A tryptophan in a loop, just past two adjacent cysteines, was the most distinctive residue of this site on the Fe-S cluster assembly iron-binding protein IscA from Aneurinibacillus migulanus. The binder was an antibody Fv, numbered sequentially along each chain. All structures and outcomes were computed, with each verdict resting on a predicted interface score and none on an experiment.

Target sequence: MNITVTEMAAAELEKIFVPDDMALRIDAELAGCCTWTLTVKIIPDELRRNDTVILKENMWFYIDHFTKKYIGEEIVLDFDSSTGYTLSNTDNIFICIT

Starting design: VH: QVQLVQSGAEVKKPGSSVKVSCKASGGTSSNSGISWVRQAPGQGLEWMGGIIAKVGITNYAQKFQGRVTITADESTSTAYMELSSLRSEDTAVYYCARLDIKKSPDSPHGYEVDLIWGQGTTVTVSS VL: QSALTQPASVSASPGQSITISCTGTSSNIGRYNYVSWYQQHPGKAPKLLIFDVNKLASGVSHRFSGSKSGNTASLTISGLQAEDEADYYCASGDDDDGVVFGTGTKVTVL

At the start, heavy W47 and I52 lay against target W36, and light Y34 and F51 covered the preceding target stretch, A31 to C34. Heavy V55 and I57 met the target's helical face around F66, while CDR-H3 reached the strands around target I93. Each mutant was compared with the reference, the best design up to that point.

Heavy K54E with heavy H109K was predicted to impair binding severely. K54, in CDR-H2, had grazed target K69 and Y70, and H109, in CDR-H3, had grazed target T83. The mutant had no reliable pose, so neither the charge reversal nor the loss of the ring could be singled out.

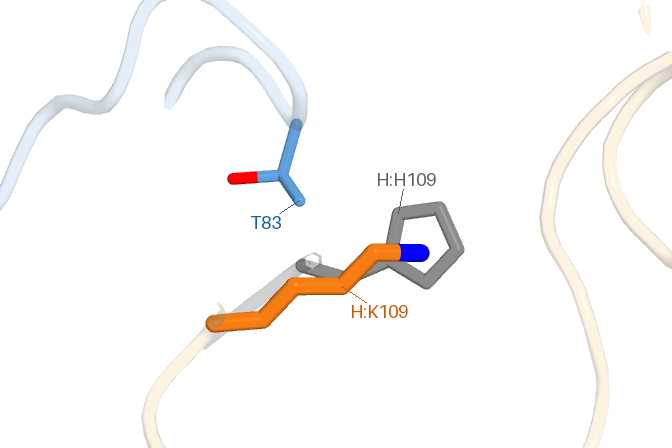
Heavy H109K near target T83, with the old side chain in gray, the new one in orange and target residues in blue. Throughout, dashed lines are the polar contacts of just the one model drawn; the text counts only contacts that most of the models share.

Combining heavy V55L with light R31G gave a large predicted loss. V55 had rested on target F66, K69 and Y70, whereas light R31 had no lasting contact. A longer leucine may have crowded the helical face, or glycine may have loosened CDR-L1, but the placement was too uncertain to tell.

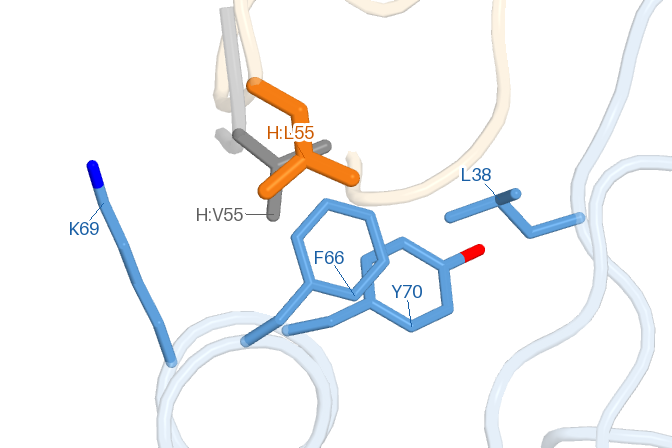
Heavy V55L beside target L38, F66, K69 and Y70.

A mutant carrying heavy S30T, G50P, K102F and L115R was far inferior by the score. The first three positions had only brushed target N92, W36 and I93, respectively, and L115 had made no persistent contact. Proline restricts the backbone where glycine frees it, a plausible cost, though the four swaps were not separated and no dependable pose emerged.

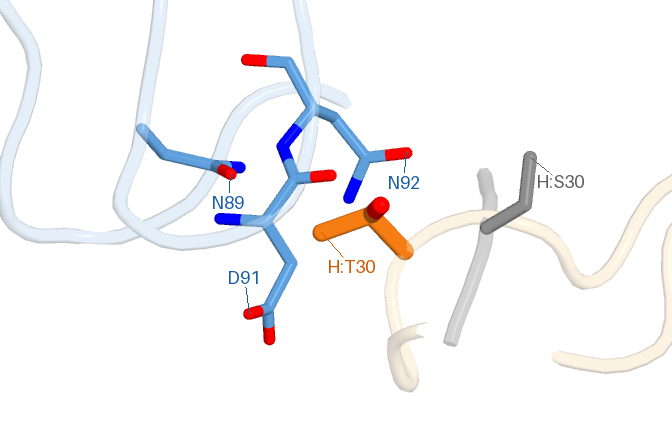
Heavy S30T, laid onto the earlier design's pose, with target N89, D91 and N92.

Predicted affinity fell with heavy N31K and light Y34F. N31, in CDR-H1, had hydrogen-bonded to target N92 and the backbone of target Y70, and light Y34 had covered target A31, G32 and C33. One swap replaced a compact amide with a long cation and the other removed a hydroxyl. With the pose unresolved, either could have been responsible.

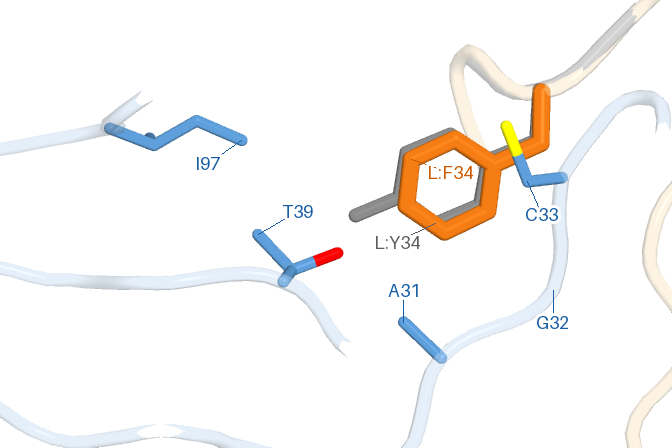
Light Y34F, laid onto the earlier design's pose, with target A31, G32, C33, T39 and I97.

Heavy T58V left predicted binding essentially unchanged and was not kept. Neither residue engaged the target consistently at this CDR-H2 position, which fitted the small effect of trading a hydroxyl for a methyl.

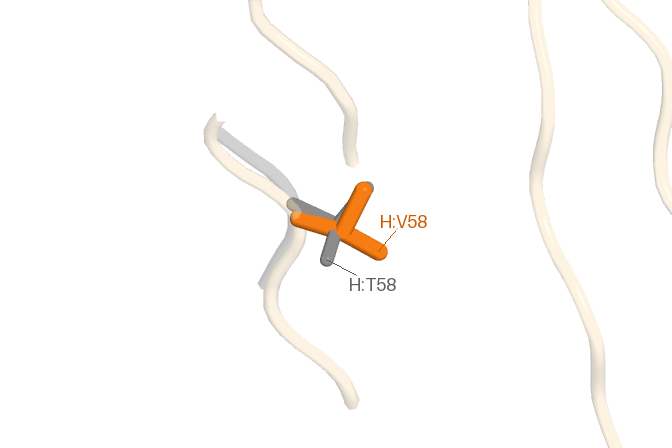
Heavy T58V, with no target residue close enough to be drawn.

With heavy I51P, the Fv was predicted to bind much more weakly. I51 had no stable target contact, and the mutant could not be placed with confidence. Proline, which lacks a backbone NH, probably disturbed the strand that positioned neighboring heavy I52 against the target.

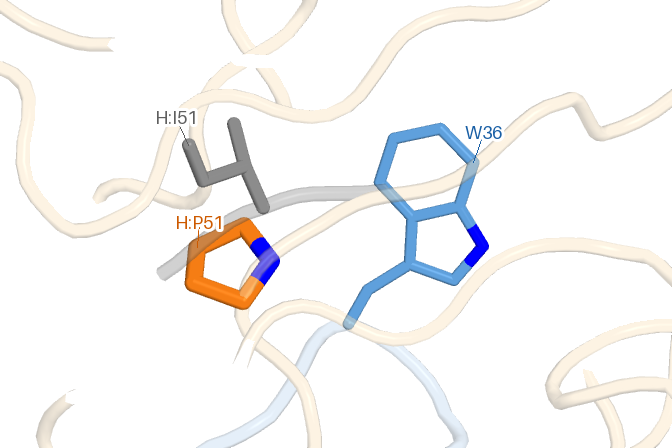
Heavy I51P near target W36.

Heavy N31S was about level with the reference by the score and was not adopted. Serine gave up the side-chain hydrogen bonds to target Y70 and N92, but still touched target Y70 and F94 and kept its backbone bond to N92. Elsewhere, heavy S35, light G93 and light V99 picked up target T35, G32 and C34, respectively. These contacts may have compensated, and the amide appeared dispensable in this background.

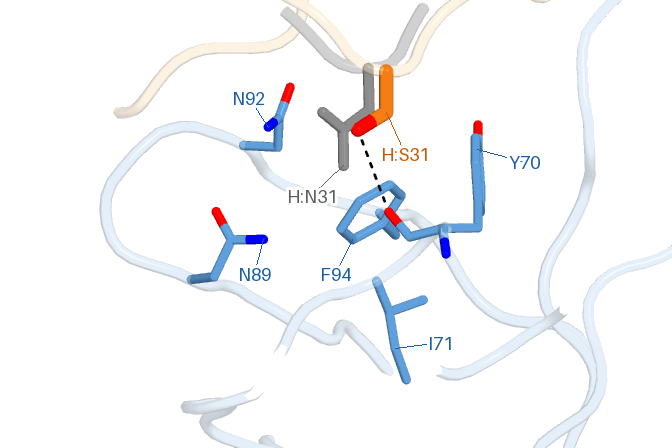
Heavy N31S among target Y70, I71, N89, N92 and F94.

A large predicted loss followed heavy N31Y, K54Q and Y111W together with light Y34T. Heavy Y111 had lain on target T83, T86 and I95. Larger rings there and at heavy 31 might not have fitted, and threonine would have covered less of the cysteine loop than light Y34. No trustworthy pose was available to test these ideas.

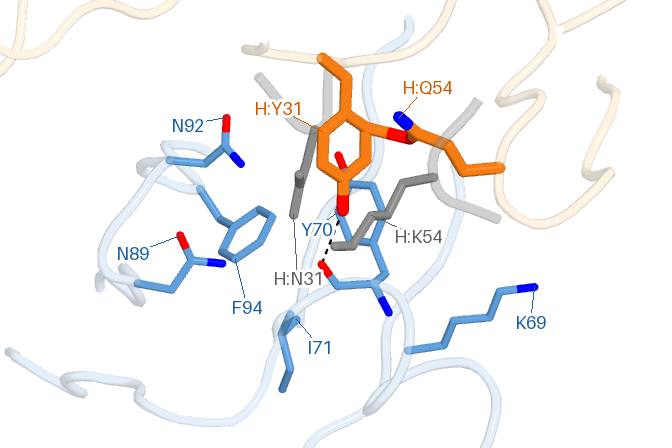
Heavy N31Y and K54Q with target K69, Y70, I71, N89, N92 and F94.

Heavy S35A, L99F, I101R and P108L were together predicted to impair binding. S35 had skimmed target T35 and W36, L99 had no regular partner, I101 had leaned on target I93, and the P108 backbone had bonded to target S82. Charge at a hydrophobic contact or a less rigid CDR-H3 could have hurt, but the cause stayed open because the pose was uncertain.

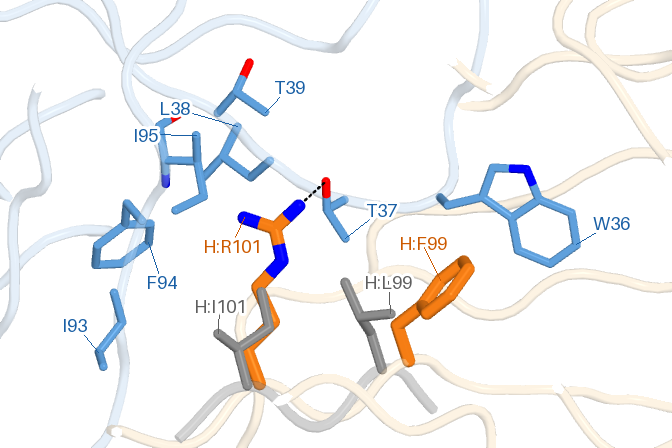
Heavy I101R and L99F with target W36, T37, L38, T39, I93, F94 and I95.

Heavy L99R with light G93D was predicted to improve binding, and this mutant became the reference. Neither original residue had held a steady contact. The arginine, in CDR-H3, hydrogen-bonded to the backbone of target C33 and lay against target T37, while the aspartate, in CDR-L3, bonded to the backbone of target G32. Heavy S35 and light F51 also gained contacts with this loop, although heavy N31 lost packing on target Y70 and heavy Y111 on target T86. Polar partners for the loop's backbone likely explained the gain, with each swap's share unknown.

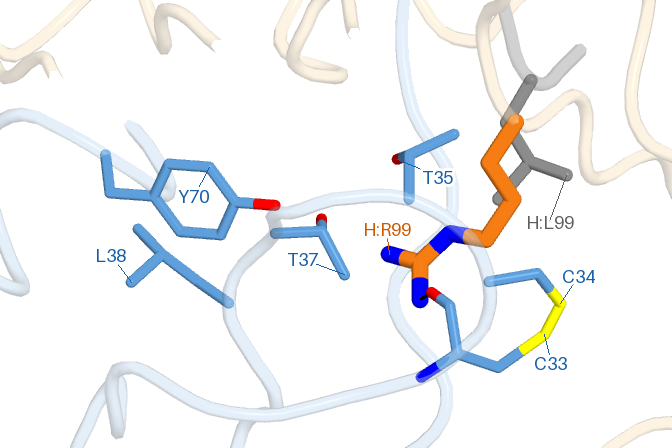
Heavy L99R with target C33, C34, T35, T37, L38 and Y70.

Predicted affinity dropped sharply with heavy T28L. The threonine, in CDR-H1, had made only a glancing contact with target D91, and the mutant had no credible pose. Leucine would be a poor neighbor for a carboxylate, but so light a contact did not explain the size of the loss.

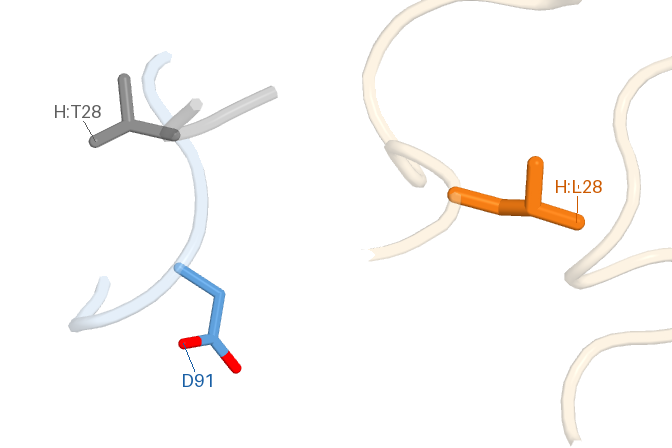
Heavy T28L, laid onto the earlier design's pose, near target D91.

Heavy G50S was inferior by the score. Glycine had just reached target W36, whereas serine made no lasting contact and the pose shifted. Heavy I52 and N59 lost their hold on W36 and heavy S35 lost target T35, although heavy R99 now met the tryptophan. Even a small side chain seemed to take up room that the indole needed.

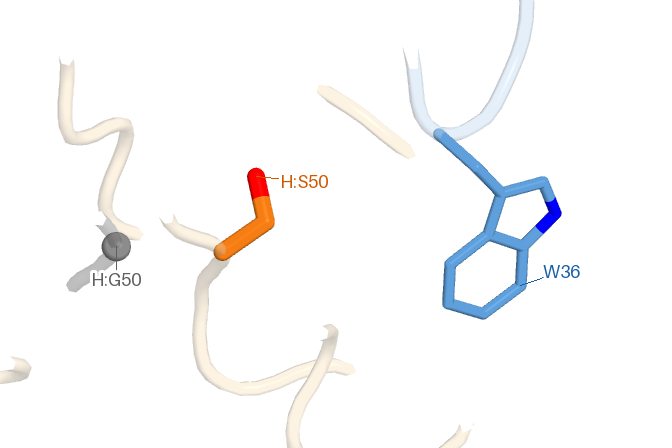
Heavy G50S beside target W36.

The heavy S35R mutant was predicted to bind more weakly. Serine had touched target T35 and hydrogen-bonded to the backbone of target W36, while arginine merely lay against W36 in a displaced pose. Heavy G33 and light D93 gained loop contacts, but heavy W47 lost target W36, heavy R99 its bond to target C33, and light L48 its packing on target C34. Arginine was probably too long for this position.

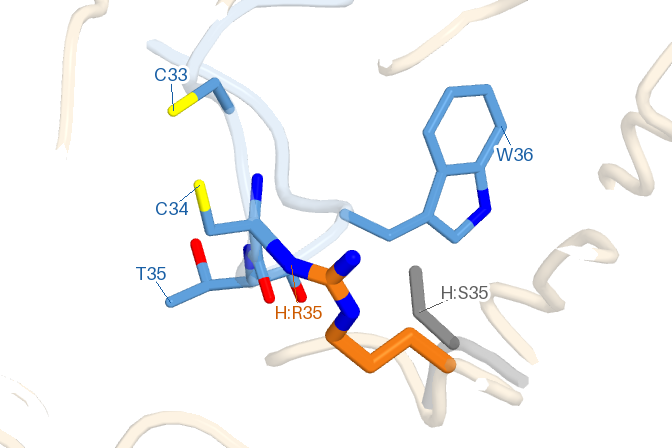
Heavy S35R with target C33, C34, T35 and W36.

Heavy S29N brought a predicted gain and was carried forward. Serine had only skirted target D91 and N92. Asparagine formed a main-chain hydrogen bond with the backbone of D91, and its side chain bonded to the backbone of target I93. The longer amide apparently reached a strand edge that the hydroxyl could not.

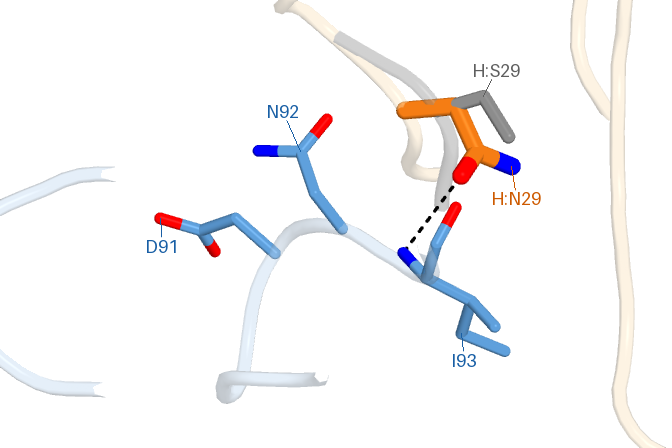
Heavy S29N with target D91, N92 and I93.

Heavy G33S, A97H and K103R with light V99L were far superior by the score and formed the new reference. Heavy 33 and 97 had lacked stable contacts, but now serine bonded to the backbone of target W36 and histidine both bonded to and pressed against target T35. Where heavy K103 had brushed the strands, arginine hydrogen-bonded to target T86 and S88 and rested on target I93, as suited a guanidinium with several donors. Light L99 kept the valine's contact with target T35 but not W36. Heavy R99 exchanged target T37 for C34, which light S36 also reached. The added hydrogen bonds were a likely cause, though no swap was isolated.

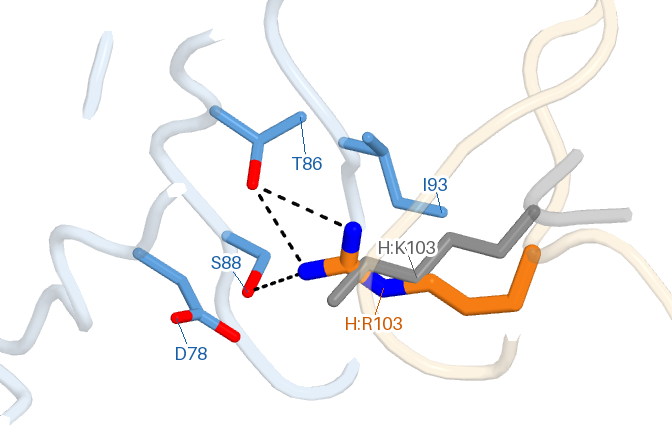
Heavy K103R with target D78, T86, S88 and I93.

Heavy N59V produced a large predicted loss. Asparagine and valine both sat against target W36 from CDR-H2, and the only contact lost was between heavy I57 and target L30. Branching or the missing amide may have unsettled the loop, but the contacts did not account for so large an effect.

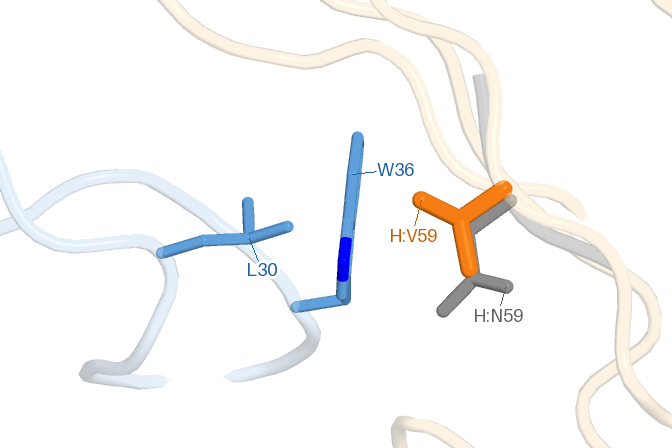
Heavy N59V with target L30 and W36.

The best design overall combined heavy S29N, G33S, A97H, L99R and K103R with light G93D and V99L. It was far superior to the start by the score, with a confidently modelled interface.

Final design: VH: QVQLVQSGAEVKKPGSSVKVSCKASGGTNSNSSISWVRQAPGQGLEWMGGIIAKVGITNYAQKFQGRVTITADESTSTAYMELSSLRSEDTAVYYCHRRDIKRSPDSPHGYEVDLIWGQGTTVTVSS VL: QSALTQPASVSASPGQSITISCTGTSSNIGRYNYVSWYQQHPGKAPKLLIFDVNKLASGVSHRFSGSKSGNTASLTISGLQAEDEADYYCASDDDDDGLVFGTGTKVTVL

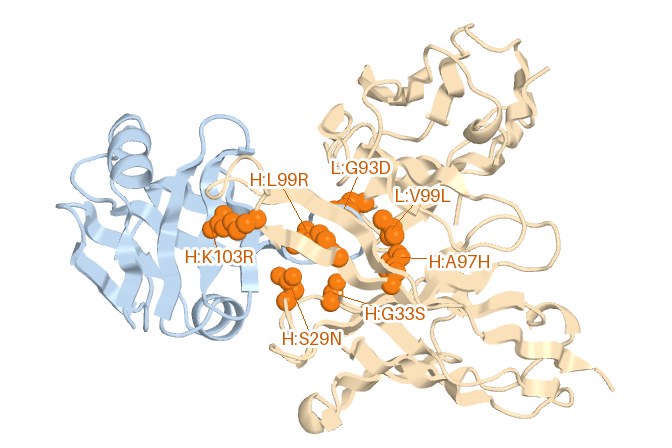
The whole final complex, with the target in pale blue, the binder in pale orange and the side chains that differ from the start as orange spheres.

The predictions favored a binder that enclosed the target's G32 to W36 loop and supplied polar partners for its backbone, as heavy S33, heavy R99, light Y38 and light D93 did. Target T35 took hydrogen bonds from heavy S35 and H97. Target W36 was best served by heavy W47, I52, I57 and N59 around it, with glycine at heavy 50 apparently leaving room. Aliphatic heavy V55 and I57 covered the helical face, and light Y34 and F51 laid rings along target A31 to C34. On the opposite flank, the favored designs used asparagine at heavy 29 for the backbone of target D91 and I93, arginine at heavy 103 for target T86 and S88, and heavy I101 and Y111 for target I95, while heavy 31 tolerated serine as well as asparagine. The predictions argued against added bulk at heavy 35 or 50, proline at heavy 51, and the hydrophobic swaps of heavy T28 to leucine and heavy N59 to valine.